The target was a NIPSNAP family protein from Microbacterium.

Target sequence: MITCVVTYTIDPARIEAFEAFARAWMDLVDRHGGIHHGYFLPSEGASDEALALFTFPSLADYEVYRTRFGVDPEFIAADRIRDESGCVLRYERTFMRPLLPSDL

Starting nanobody, numbered sequentially along the chain: QVQLQESGGGLVQAGGSLRLSCAASGSTSSLFVMGWYRQAPGKQRELVAHSFRSGITYYADSVKGRFTISRDNAKNTVYLQMNSLKPEDTAVYYCNALTEGPGGGYDEYWGQGTQVTVSS

Structure prediction before any mutation:
């Protein structure tokens, strides 16, 4: 199991566009072999930081999911939300080994 | 192939309402995303709203709260309800569809456009 941790710098004035992007992306991860653990949005503290976590069985399975980004109509439409709104200013991905409550 | 036919455009006074319709015909079994774009004179075409097959929707900030996209999958039709129209909404509105394409890619289709004019 490998977890992709995505940290976002977002435009707070466009939070609703980011939410629409996030909803579409959670659905896409689920349908392309991943388990999405959710998006975590600003509440208290920094107004421009968000986090997403999703897990694949392996990096190989993650790479299969990646092959859909430029070609799948729903990935294309989700990207257009991000690009047209400017809601995401920057993002970084880190791959981590999950240790989840259900494992305990 | 998919053909898109828009209707419902016209002239309306500011504060008024219009409902745009776009009927899809042809090979419609893989209409994954339908939506509306608009192009005002001297501006680039911009995304107004998306409706994903799953029911997820997106609205541009400039229309949020005033416009509602809805979809009738039985009729392969997408609607744009436009309320509280402003002169800034004056544009040609284009229906758009994204479908499954050959080789696991996508195909994109555009309607001919319908003029919306909002007078002050």

All structures and effects described here were computed, and none was confirmed by experiment.

The first step combined S29F, T99S and G104P and was predicted to impair binding severely, so the starting nanobody remained the current lead. Its CDR3 Gly104 had made a backbone hydrogen bond to target Arg68, whereas Ser29 and Thr99 had made little contact. Proline may have restricted the loop, but the variant could not be placed reliably enough to tell.

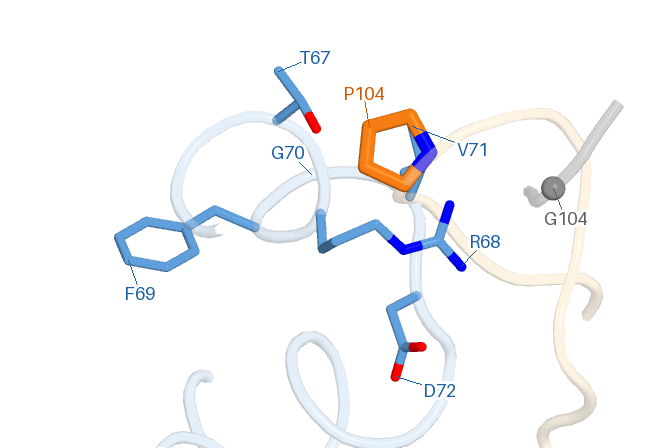
G104P is overlaid on the earlier pose near target Arg68 and Val71, with the old side chain gray, the new one orange and target residues blue. Only one of the repeated predictions is pictured each time, with dashes for its possible hydrogen bonds; only those that persist from model to model count as bonds in the text.

With Y58W, L98M and E100S, computed binding fell sharply. Binder Tyr58, in CDR2, had covered target Ala17, Ala20 and Ile81, and Leu98, in CDR3, had rested on target Pro73 and Ala77. Larger or more flexible side chains may have fitted these nonpolar patches poorly, although no dependable complex emerged.

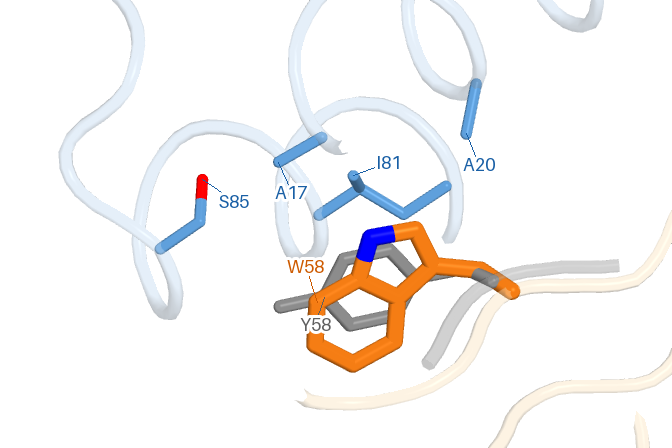
Y58W is shown with target Ala17, Ala20 and Ile81.

L98I with G104Y was predicted to destabilize the complex. Binder Ile98 kept target Pro73 but lost Ala77, perhaps because isoleucine branches closer to the backbone. Binder Tyr104 only grazed target Arg68 and Val71, without the glycine's hydrogen bond. Either loss could have mattered.

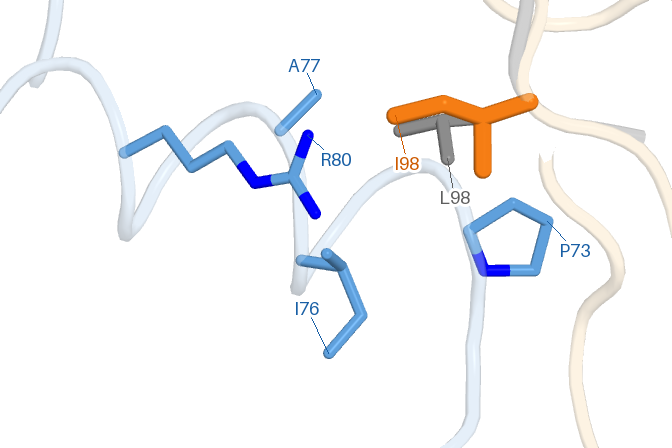
L98I is shown with target Pro73, Ile76 and Ala77.

Combining V33A, Y58M and G104Y greatly lowered computed binding. Binder Val33, in CDR1, had lain against target Glu74 and Ala77. Shortening it and removing the ring of binder Tyr58 plausibly thinned the packing, but the variant's position was too uncertain to show this.

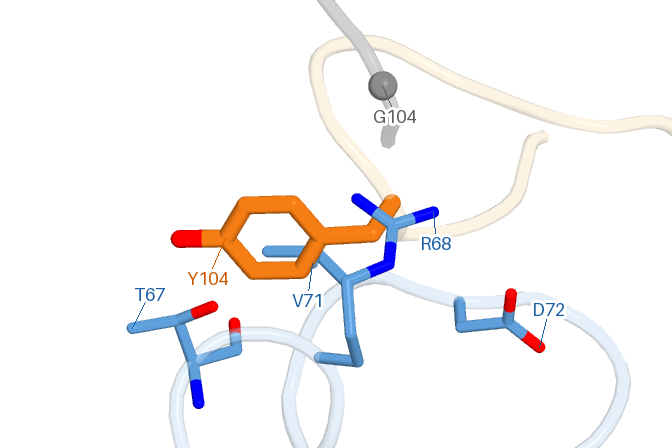
G104Y is overlaid on the earlier pose near target Arg68 and Val71.

Y58T and Y106R together were predicted to impair binding heavily. Binder Tyr106, in CDR3, had packed against target Val71, Pro73 and Ile76 and shared a backbone hydrogen bond with Val71. Neither a small threonine nor a charged arginine seemed likely to replace a ring on nonpolar surface, and no reliable arrangement was found.

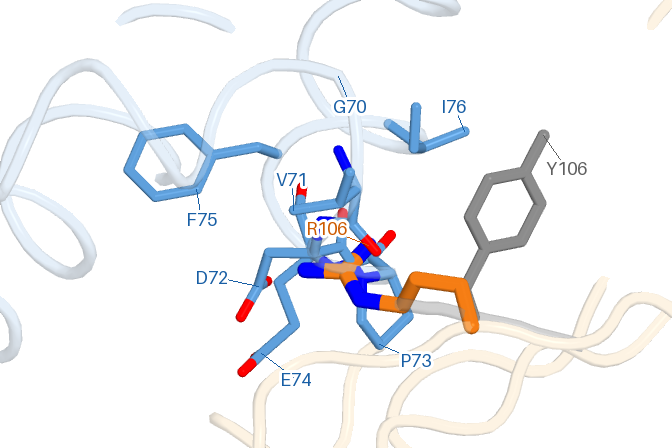
Y106R is overlaid on the earlier pose near target Val71, Pro73 and Ile76.

Computed binding also dropped steeply with T57N and Y106F. Binder Thr57 had only brushed target Ala20, and phenylalanine preserved the ring at position 106. The earlier contacts did not explain so large a loss, and the new ones could not be established.

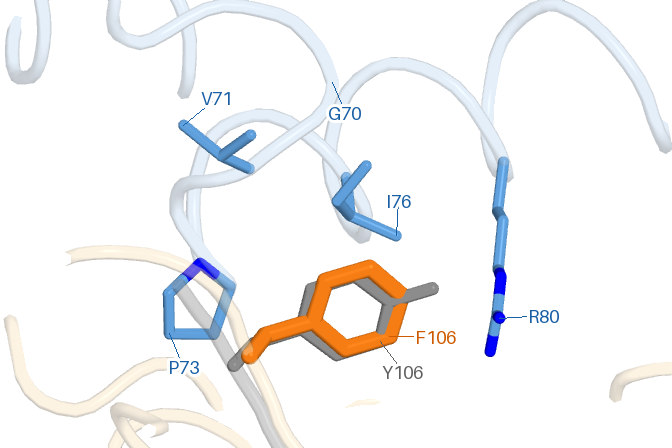
Y106F is shown with target Val71, Pro73 and Ile76.

The pair F32W and Y58I was predicted to destabilize the complex greatly. Binder Phe32, in CDR1, had packed against target Pro73 and Glu74. Tryptophan kept an aromatic face there, whereas isoleucine removed one at position 58 and may have been the costlier change. The binding mode remained unresolved.

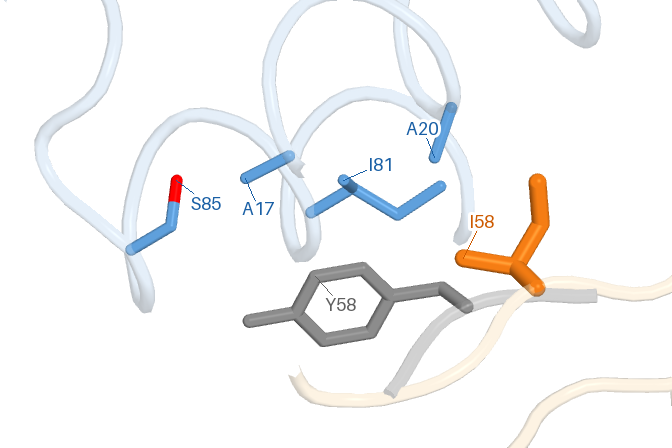
Y58I is shown with target Ala17, Ala20 and Ile81.

F52Y with I56P sent computed binding far down. In CDR2, Phe52 had bridged helical target residues Ala24, Glu74, Ala77 and Ile81, while Ile56 had met target Arg23 and Ala24. An added hydroxyl could have crowded this site, or proline could have distorted the loop; no trustworthy structure distinguished the two.

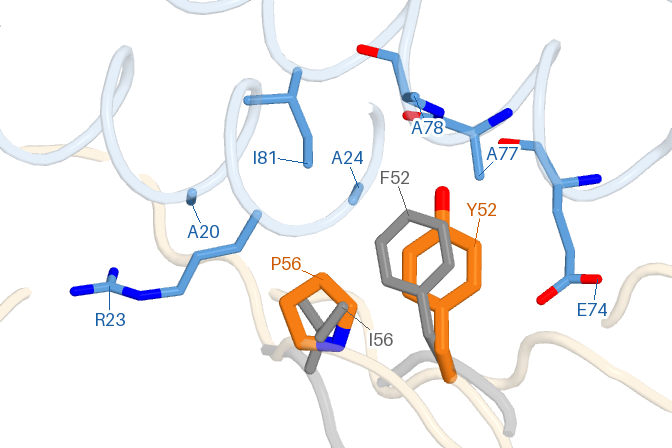
F52Y and I56P are overlaid on the earlier pose near target Arg23, Ala24, Ala77 and Ile81.

S30I, F32L and F52L were predicted to impair binding substantially. Binder residue 30 made no lasting contact before or after. Binder Leu32 retained only target Pro73, and Leu52 only target Glu74, suggesting that leucine could not span the surface Phe52 had covered. Nearby packing shifted, with binder His50 trading target Arg80 for Ile81.

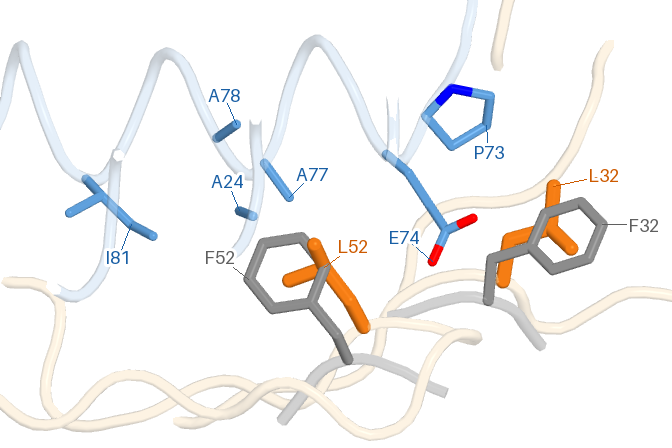
F52L and F32L are shown with target Ala24, Pro73, Glu74 and Ile81.

A large fall in computed binding followed F32K, H50D and Y58N. Binder His50, in CDR2, had packed against target Ala77 and Arg80, but the nanobody now bound differently in the model. Its Lys32 formed a salt bridge with target Asp30, its Asn58 hydrogen-bonded to target Asp61, and its Asp50 lay near that same negative charge. These contacts apparently did not make up for the original ones.

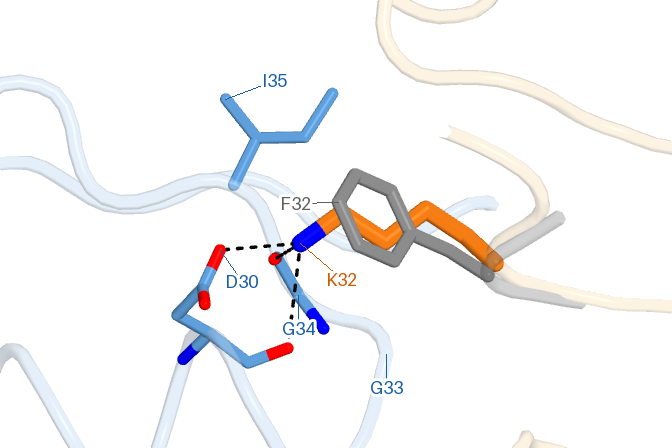
F32K is shown near target Asp30, Gly33 and Gly34, with the old binder overlaid on the new pose.

F52L with G104V was predicted to destabilize the complex severely. The changes removed the ring of binder Phe52 and stiffened the position that had hydrogen-bonded to target Arg68. Both were plausible costs, though the variant's placement was uncertain.

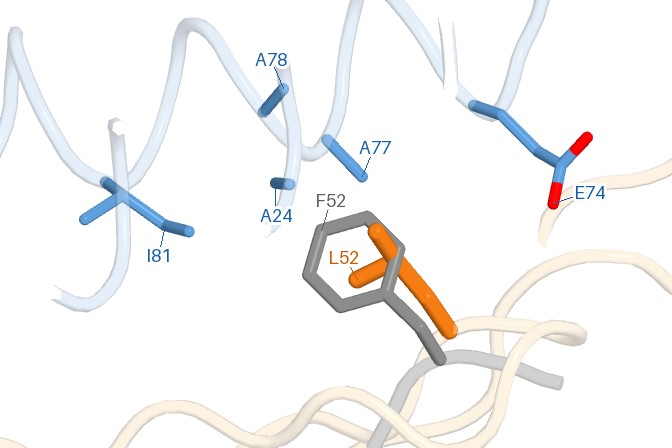
F52L is shown with target Ala24, Glu74, Ala77 and Ile81.

For Y106M and E108Q, computed binding went down sharply, leaving the starting nanobody as the current lead. Binder Glu108, in CDR3, had formed a salt bridge with target Arg80, which neutral glutamine could not reproduce. Losing the Tyr106 ring may have added to the cost, but no credible complex was obtained.

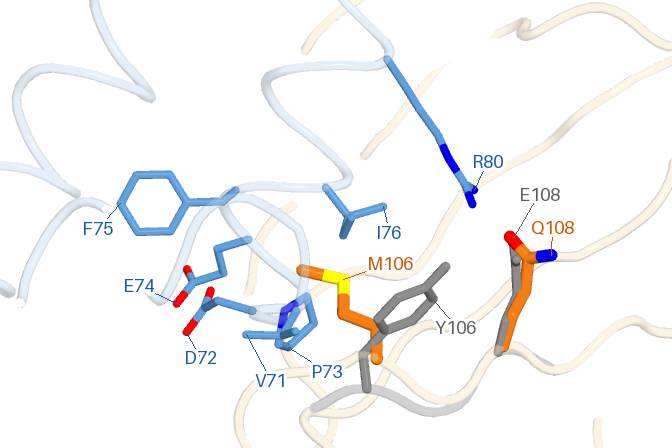
Y106M and E108Q are overlaid on the earlier pose near target Val71, Pro73, Ile76 and Arg80.

F32W, E100R and G104E were predicted to improve binding, and this variant became the current lead. Binder Trp32 still packed against target Pro73 and Glu74. Where binder Glu100 had scarcely reached target Pro73, Arg100 formed a salt bridge with target Asp72, though it also approached the like charge of target Arg68. Binder Glu104 replaced the backbone hydrogen bond to Arg68 with a salt bridge. Charge pairing probably helped, but no change was tested alone.

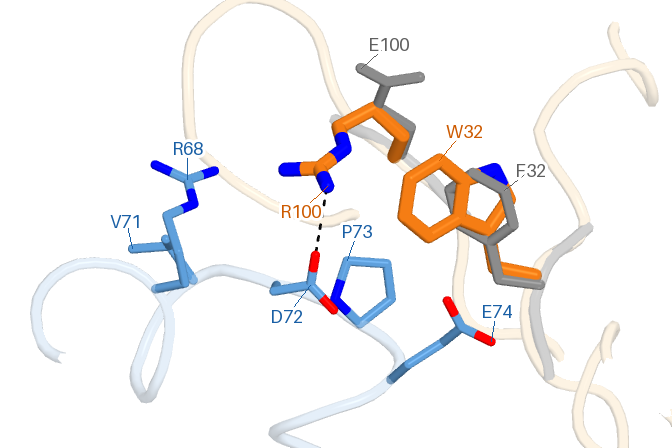
F32W and E100R are shown with target Arg68, Asp72, Pro73 and Glu74.

On this new lead, V33A and L98Y were predicted to impair binding greatly. Binder Val33 and Leu98 had both touched target Ala77, with Leu98 also covering target Pro73 and Ile76. Shrinking one and enlarging the other may have spoiled a close fit; the resulting orientation was unreliable.

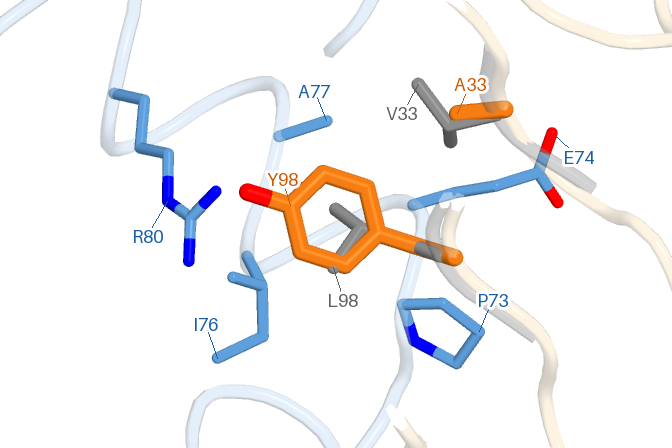
L98Y and V33A are overlaid on the earlier pose near target Pro73, Glu74 and Ala77.

W32F, S54G and E104G lowered computed binding by a wide margin. Binder Phe32 kept the tryptophan's partners, Gly54 lost the serine's faint contacts with target Asp27 and Glu74, and Phe52 lost target Ala78. Binder Gly104 gave up the salt bridge to target Arg68 without regaining its hydrogen bond. Since binder Arg100 remained, Glu104 may have been needed to offset the two arginines.

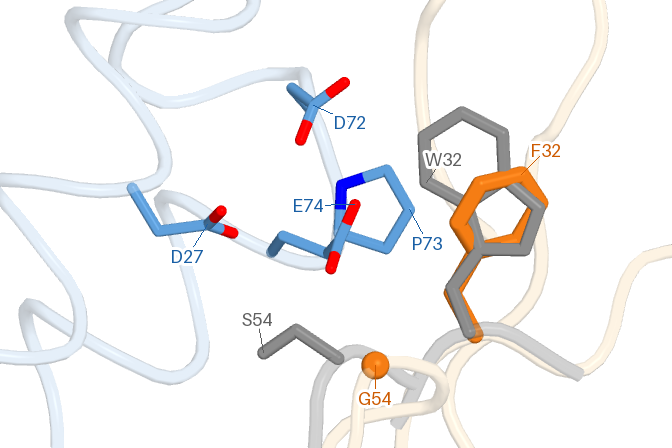
W32F and S54G are shown with target Asp27, Pro73 and Glu74.

L98M, E104R and Y106K were predicted to destabilize the complex markedly. Binder Arg104 put a positive charge where glutamate had paired with target Arg68, and Lys106 put another where a ring had covered target Val71, Pro73 and Ile76. Repulsion and poorer packing were plausible, but no firm structure confirmed them.

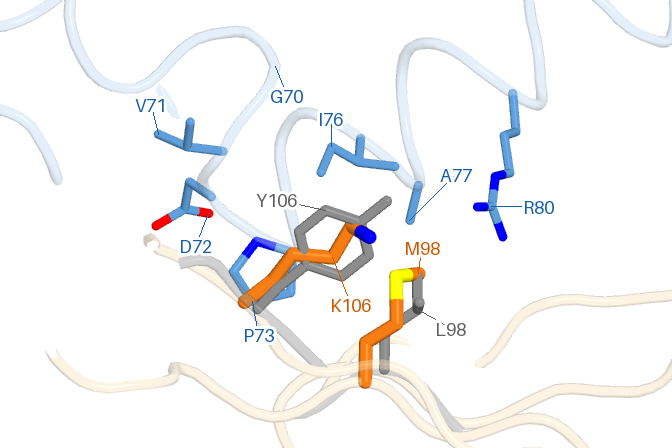
Y106K and L98M are shown with target Val71, Pro73, Ile76 and Ala77.

Computed binding was much lower with V33T, T99I and Y106M, and the current lead was kept. Binder Thr33 lost target Ala77, Met106 lost target Val71, and residue 99 remained peripheral. Binder Leu47 and His50 also stopped packing against target Arg80. New contacts from binder Arg53 to target Glu74 and from Leu98 to Arg80 apparently did not compensate.

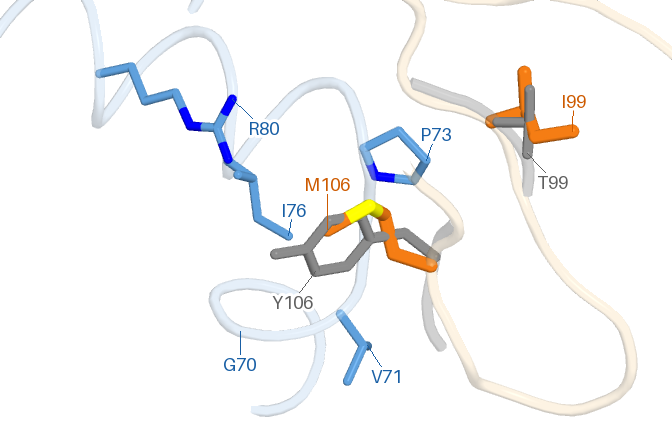
Y106M and T99I are shown with target Val71, Pro73 and Ile76.

W32K with H50Y was predicted to stabilize the complex, and both changes were carried forward. Binder Lys32 still packed against target Pro73 and Glu74, so a ring was not essential there. Binder Tyr50 kept the histidine's packing on target Ala77 and Arg80, but hydrogen-bonded to Arg80 instead of the Ala77 backbone. The larger polar ring may have suited the arginine better, although the two changes were not separated.

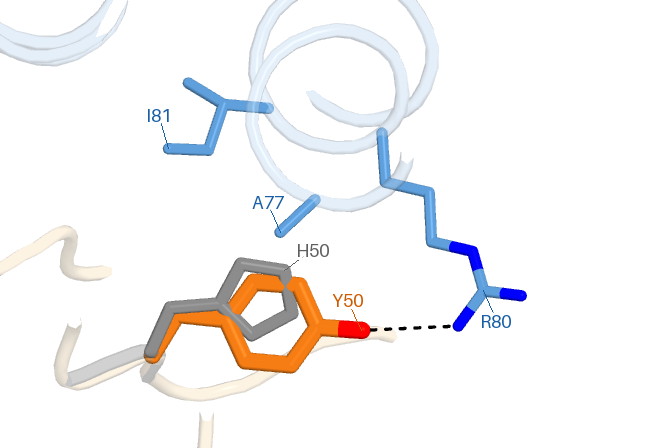
H50Y is shown with target Ala77, Arg80 and Ile81.

This design was the best overall. It differed from the start by F32K, H50Y, E100R and G104E, and had a confidently modelled interface and far better predicted binding.

Final sequence: QVQLQESGGGLVQAGGSLRLSCAASGSTSSLKVMGWYRQAPGKQRELVAYSFRSGITYYADSVKGRFTISRDNAKNTVYLQMNSLKPEDTAVYYCNALTRGPGEGYDEYWGQGTQVTVSS

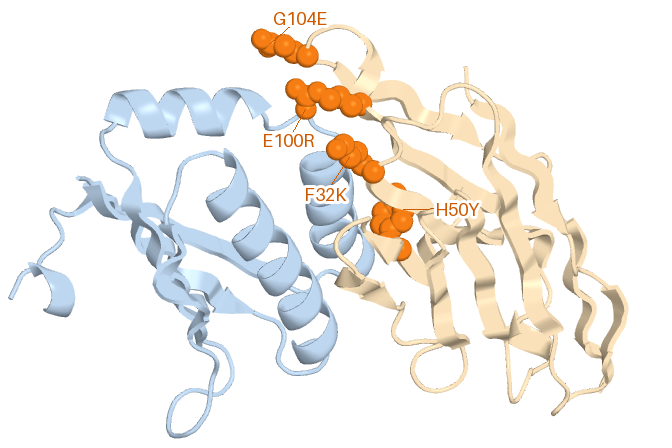
The final complex is shown with the target pale blue, the binder pale orange and the changed side chains as orange spheres.

The predictions favored close nonpolar packing on the target's helices, bordered by matched charges. Binder Phe52 and Tyr58 covered the alanine-rich surface around target Ile81, Val33 and Leu98 fitted against target Ala77, and Tyr106 covered target Val71, Pro73 and Ile76. Binder position 32 accepted an aromatic ring or lysine. Target Arg80 was held by binder Tyr37, Leu47, Tyr50 and Glu108, while binder Lys64, Arg100 and Glu104 paired with target Glu16, Asp72 and Arg68, respectively.

The predictions disfavored resizing binder Val33 or replacing Phe52, Tyr58, Leu98 or Tyr106, even conservatively. They also argued against removing the negative charge at binder positions 104 or 108, particularly with Arg100 close to target Arg68. Because every step combined changes, these preferences remained inferences about individual positions.